Biochemist: The target is the exodeoxyribonuclease 7 small subunit from Alphaproteobacteria.

Target sequence: MSETKRPEVASLSFEDALAELEQIVRGLESGQQKLEDAISAYERGAALRRHCEAKLAEAEARVAAIVEQADGGLGLRPLE

Starting antibody Fv: VH: QVQLVQSGAEVKKPGASVKVSCKASGYTFKKSYINWMRQAPGQGLEWMGWILTSNGYTTYADKFQGRVTFTLDTSISTAYMELSRLRSDDTAVYYCAREDFKKFEGFDYWGQGTLVTVSS VL: DVVMTQSPLSLPVTLGQPASISCRSSQSIDSFFGLIKLHWYLQKPGQSPQLLIYLVSNRASGVPDRFSGSGSGTDFTLKISRVEAEDVGVYYCMQEGSKTSTFGQGTKLEIK

Predicted starting complex, target first:
């Protein structure tokens, strides 16, 4: 009932998307959902995973640009 | 100011059930998991499972599956753990702990513990 | 289930000396978007456990910088650079999985 209005995945911050993805994974592992709800959760989870991956790639690209710009000064490195 | 306050010590006979409460304050109760642990005298911590406070979904450690039940009363920000068919090796201190699902910081606040003694 | 094995189980230490506690998992702890859900708790005598280190290496609020965590894969370490009297207690590592969480057996740190 309280979940009838969920924001679009594309609008979520990395942190909010990651928190929701983790809850979906735990919910699926609990085995308490009806089949239709589990399928919907799986589909949303897949979208959230892709969104988190995209957000992380954006952050890595920004860090790489900072390191490249700061030729001998800053030394910030992409996380790998 | 986050606080988890548990119900008081209990003495039970084998075969009985016990229900421990965990009242939360100082944060948004429905935006967390409550994890339950126990610790037998002189022993280590043992994870029993969690309950998601937004919808009541649960996971129980295999050892307790079929004997433990977690429930909520969200109107009073309280979680409950009920353990049935008690035996002497269930004598332990039982803890609840908060897990904020946006922080990924593990169990950041713990209740004071509830001693449950099972003796004939 | 993932089994967490701590060593040593008993750690007597002289005040002011360093201490190191090992935690090994039975299988690799998978990264969740760069987050390795491996945490350390301290239970001081007569108290509830308290969060000490989260996500391998991050100190919880109020934890002194003489505590540090490290590790990856199956091997994790908690270090105390200079042990103080208030550090006495039992240290637990815990892995947080998507289905289950498991604690190590605990390491009792005592001042000798």

Structural biologist: All structures and outcomes here are computed predictions, untested by experiment.

Biochemist: Numbering each chain sequentially, with H: and L: for the antibody's heavy and light chains and no prefix for the target, what does L:F32H do?

Structural biologist: L:F32 rests against L18, L21 and E22. With histidine the modelled interface deteriorates sharply, and no reliable pose emerges. The leucines probably need a more hydrophobic partner.

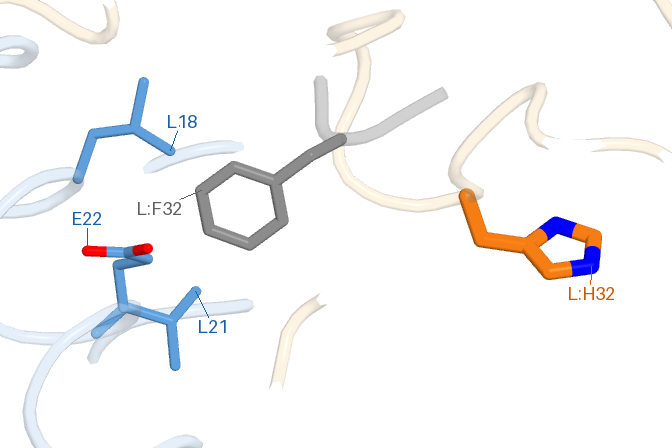
L:F32H overlaid on the earlier pose, with the old side chain gray, the new one orange and target residues L18, L21 and E22 blue. Dashes in these pictures mark polar contacts in a single prediction; the text goes by what most predictions agree on, which may be fewer bonds.

Biochemist: And H:Y33F, which removes a hydroxyl?

Structural biologist: The tyrosine hydrogen-bonds to E22 and lies against R26. The substitution is computed to be unfavorable. The binding mode becomes uncertain, suggesting that the hydroxyl suits these polar surroundings.

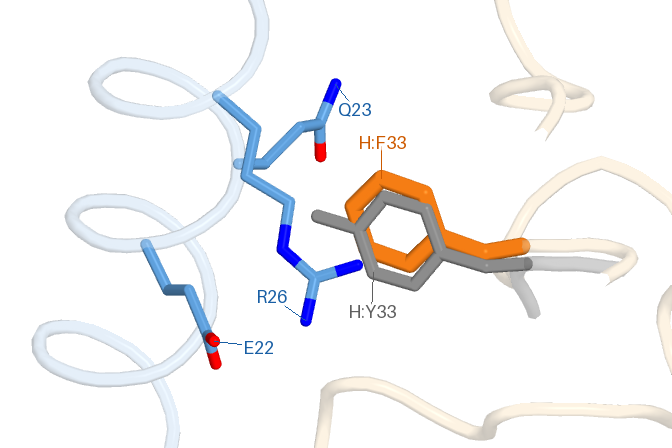
H:Y33F beside target residues E22, Q23 and R26.

Biochemist: What about L:F32S?

Structural biologist: Replacing the ring that covers L18, L21 and E22 with serine is predicted to be very damaging. The antibody cannot be placed confidently, probably because a small polar group leaves the leucines uncovered.

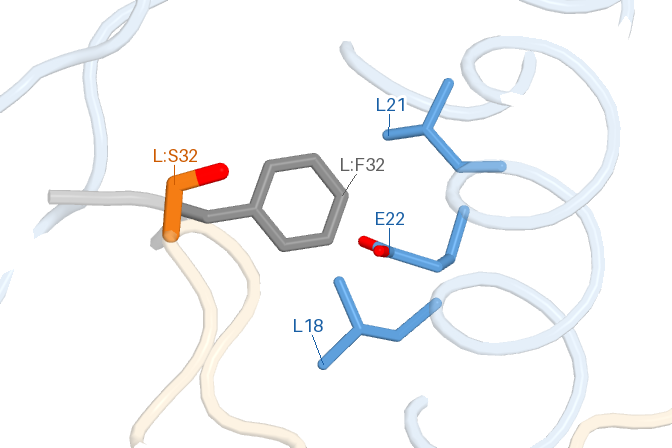
L:F32S with target residues L18, L21 and E22.

Biochemist: In CDR-H3, how does H:F101D fare?

Structural biologist: H:F101 leans on Q23, and aspartate is predicted to be tolerated, without displacing the starting design as incumbent. It keeps that contact and adds backbone and side-chain hydrogen bonds with Q23. Elsewhere H:F104 reaches A19, while H:Y33 loses its bond to E22, so gains and losses may cancel.

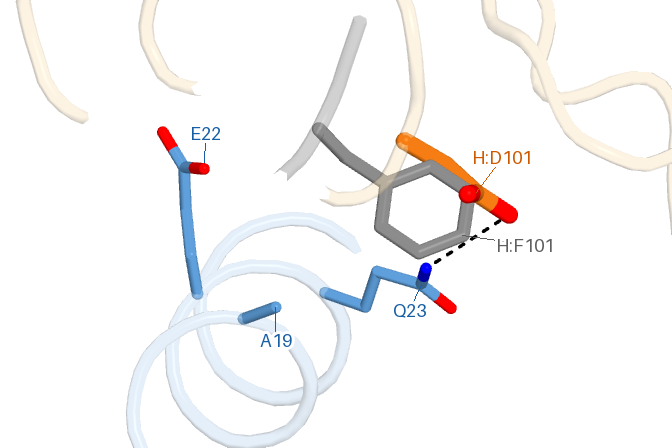
H:F101D near target residues A19, E22 and Q23.

Biochemist: The next round is H:Y57T, in CDR-H2.

Structural biologist: The tyrosine sits against Q33. With threonine the modelled interface improves, and this variant becomes the incumbent. The new side chain only grazes S30 and Q32, so the contacts do not explain the gain.

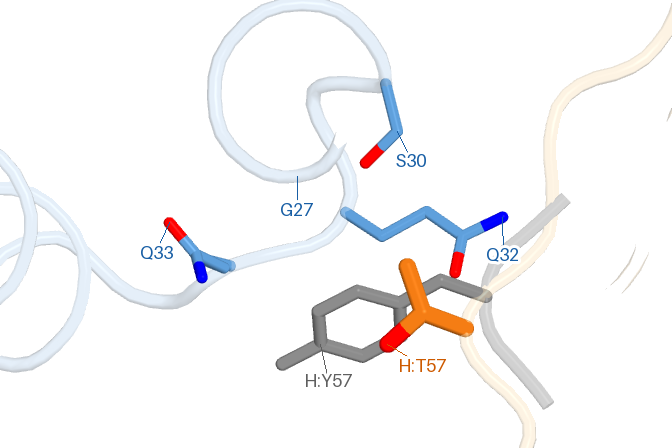
H:Y57T with target residues G27, S30, Q32 and Q33.

Biochemist: What happens with L:S98Y, in CDR-L3?

Structural biologist: The serine just brushes V25, R26 and E29. Tyrosine is expected to neither help nor hurt, and is not kept. It settles against V25, a contact that apparently adds little.

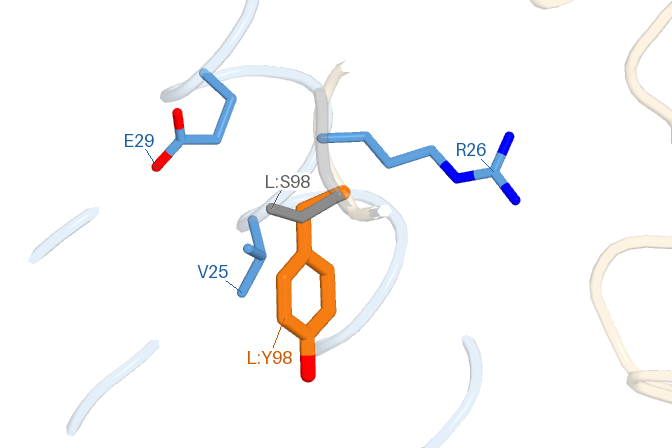
L:S98Y beside target residues V25, R26 and E29.

Biochemist: And H:Y33D, in CDR-H1?

Structural biologist: This removes both the hydroxyl bonded to E22 and the ring against R26, and is expected to hurt badly. No dependable pose results. Aspartate may cost more than phenylalanine because it sacrifices packing and brings negative charge near E22.

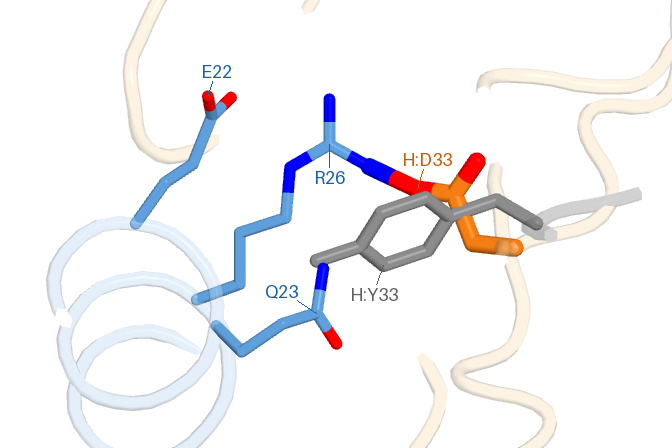
H:Y33D with target residues E22, Q23 and R26.

Biochemist: L:E96N removes a charge. What follows?

Structural biologist: This CDR-L3 glutamate forms a salt bridge with R26 but also lies near the acidic E22. Asparagine is predicted to be advantageous and joins H:Y57T in the incumbent. It scarcely reaches R26, while L:K99 gains a hydrogen bond to the E29 backbone. Relief of repulsion plausibly outweighs the lost bridge.

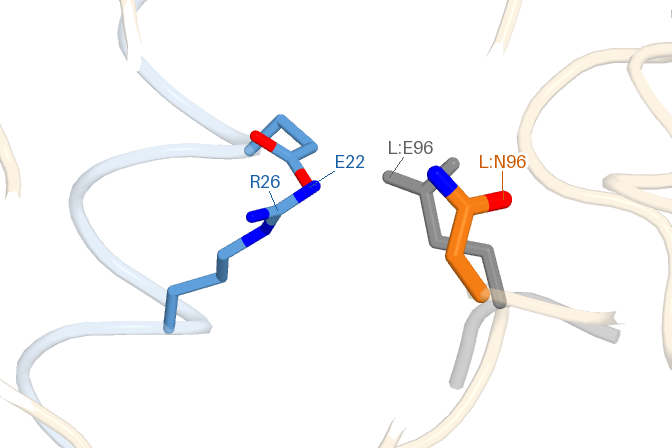
L:E96N near target residues E22 and R26.

Biochemist: What of H:F104L?

Structural biologist: That CDR-H3 ring spans L18 and E22. Leucine is computed to be strongly unfavorable. It retains only the L18 contact, so the ring's breadth seems to matter beyond its hydrophobicity.

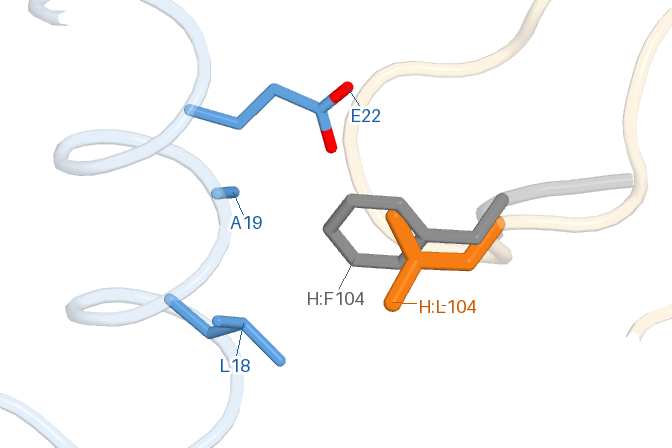
H:F104L with target residues L18, A19 and E22.

Biochemist: How does H:W50E compare with the incumbent?

Structural biologist: The CDR-H2 tryptophan lies against R26, and the modelled interface deteriorates on replacing it. Glutamate forms a salt bridge with R26, while H:Y33 picks up Q23 and loses its bond to E22. Charge pairing apparently cannot replace a broad aromatic face against arginine.

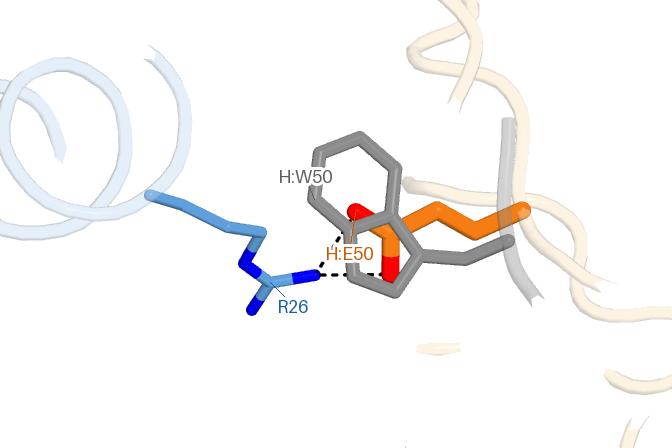
H:W50E beside target residue R26.

Biochemist: And H:F101K?

Structural biologist: Exchanging the ring on Q23 for lysine is predicted to be severely damaging. There is no trustworthy pose to interpret, though aspartate's tolerance suggests that lysine's length or positive charge fits poorly.

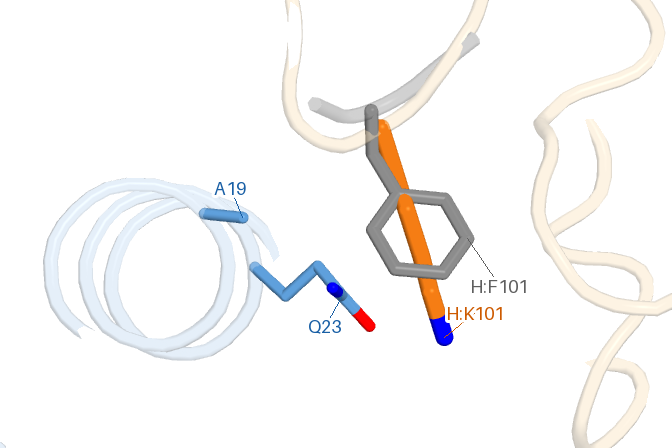
H:F101K overlaid on the earlier pose, with target residues A19 and Q23.

Biochemist: What about H:F101Y at the same position?

Structural biologist: Adding a hydroxyl to the ring against Q23 is computed to be highly unfavorable. Tyrosine still meets Q23, but L:F32 trades L18 for V25, L:F33 loses L21, and H:Y33 loses its bond to E22. Perhaps longer side chains here, lysine included, push the antibody off the leucines.

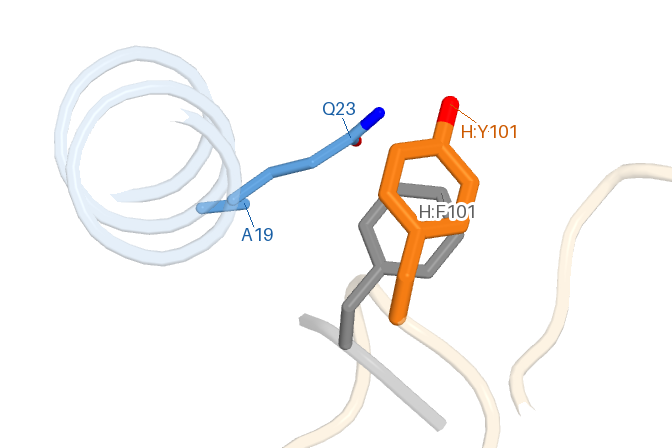
H:F101Y near target residues A19 and Q23.

Biochemist: What does the round with H:W50Q show?

Structural biologist: Glutamine in place of the tryptophan against R26 is expected to hurt greatly. The complex has no convincing arrangement. Presumably glutamine loses the aromatic packing without glutamate's partial compensation by charge.

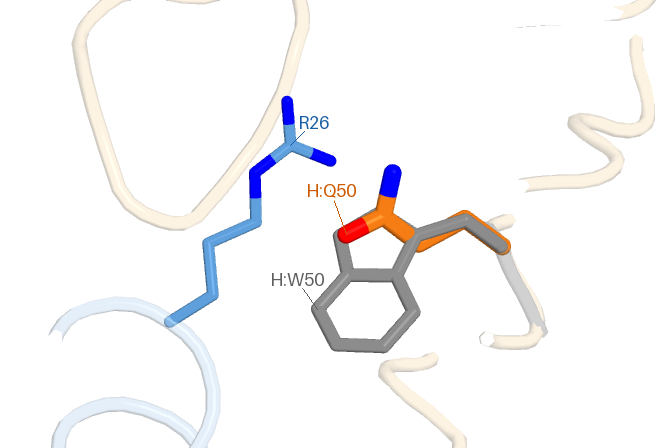
H:W50Q overlaid on the earlier pose, with target residue R26.

Biochemist: And L:K99R, in CDR-L3?

Structural biologist: The lysine rests on E29 and hydrogen-bonds to its backbone. Arginine leaves the modelled interface about as good, so the incumbent keeps lysine. Packing persists without the hydrogen bond, which suggests that bond contributes little.

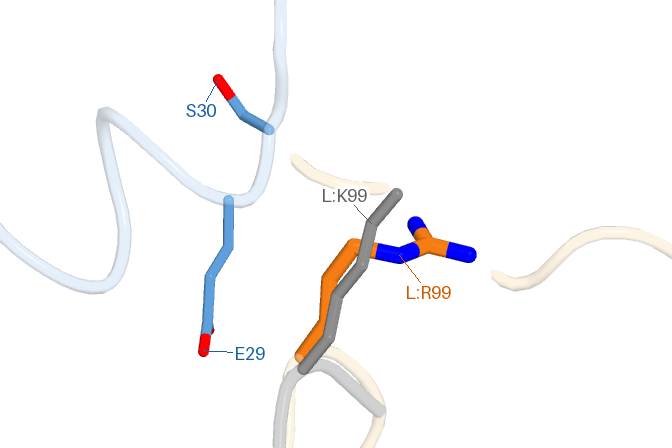
L:K99R beside target residues E29 and S30.

Biochemist: How about H:E99A?

Structural biologist: This CDR-H3 glutamate pairs with R26 while sitting close to E22. Alanine is predicted to be very damaging, and leaves the pose unresolved. With L:E96 already replaced, R26 probably depends on this remaining acidic partner.

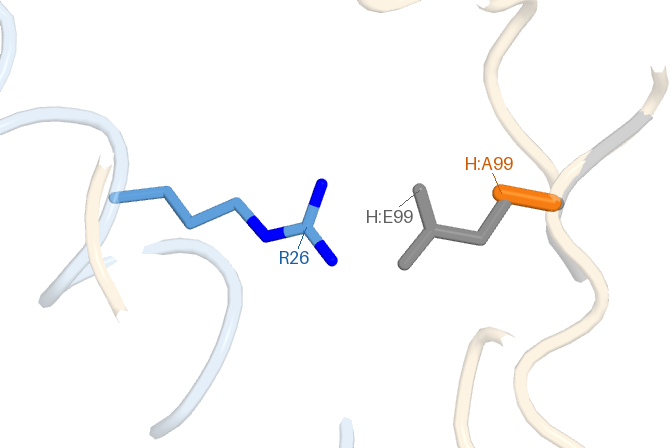
H:E99A overlaid on the earlier pose, with target residue R26.

Biochemist: What does H:L52D do?

Structural biologist: The CDR-H2 leucine makes only glancing contact with Q23. Aspartate is computed to be favorable and enters the incumbent. Both it and H:S54 now hydrogen-bond to Q23, L:F33 reaches L56, and L:K37 no longer sits near the like-charged R26, although H:Y33 loses its bond to E22. Giving the Q23 amide polar partners is the likely benefit.

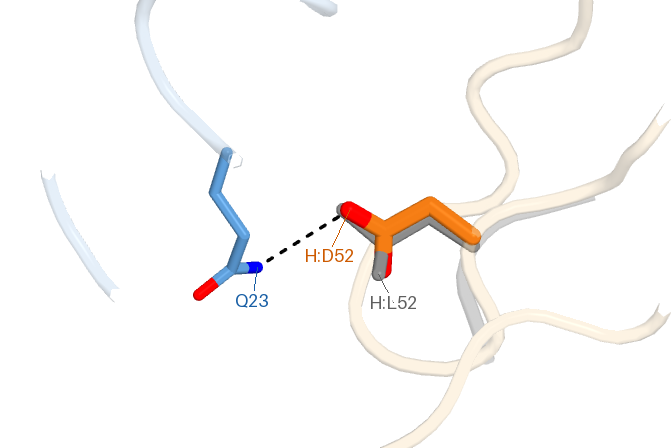
H:L52D beside target residue Q23.

Biochemist: Which design ranks highest overall?

Structural biologist: The one carrying H:Y57T, L:E96N and H:L52D. Its modelled interface improves greatly on the start, though confidence in that interface is moderate.

Final sequence: VH: QVQLVQSGAEVKKPGASVKVSCKASGYTFKKSYINWMRQAPGQGLEWMGWIDTSNGTTTYADKFQGRVTFTLDTSISTAYMELSRLRSDDTAVYYCAREDFKKFEGFDYWGQGTLVTVSS VL: DVVMTQSPLSLPVTLGQPASISCRSSQSIDSFFGLIKLHWYLQKPGQSPQLLIYLVSNRASGVPDRFSGSGSGTDFTLKISRVEAEDVGVYYCMQNGSKTSTFGQGTKLEIK

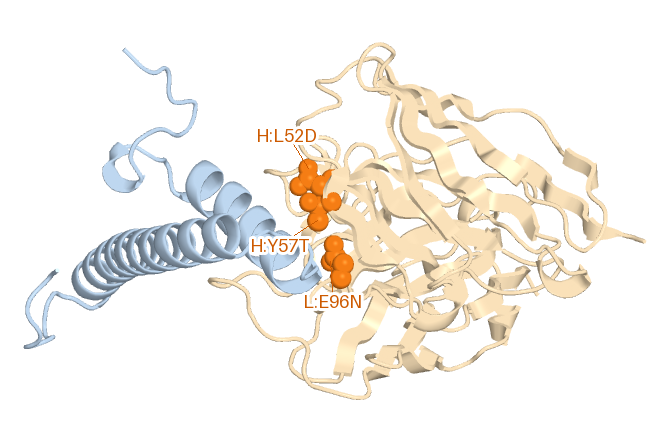
The whole final complex, with the target pale blue, the antibody pale orange and the side chains changed by H:Y57T, L:E96N and H:L52D as orange spheres.

Biochemist: So what does this target want from a binder?

Structural biologist: The predictions favor aromatic cover over its helical surface around L18 and L21, from L:F32 and H:F104. L:F33, never varied here, extends that cover to F14, R49, C52, E53 and L56. At R26 they favor the rings of H:W50 and H:Y33 plus the acid H:E99. Tyrosine is the preferred residue at H:33, although its bond to E22 appears dispensable.

Around that core, they favor a hydrogen-bond acceptor at H:52 for Q23, neutral asparagine at L:96 and threonine over tyrosine at H:57. Lysines meet the target's acids, with L:K37 at E22, H:K102 at D16 and L:K99 at E29. The predictions argue against polar residues at L:32, leucine at H:104, lysine or tyrosine at H:101, and stripping R26 of its aromatic neighbors or its remaining salt bridge.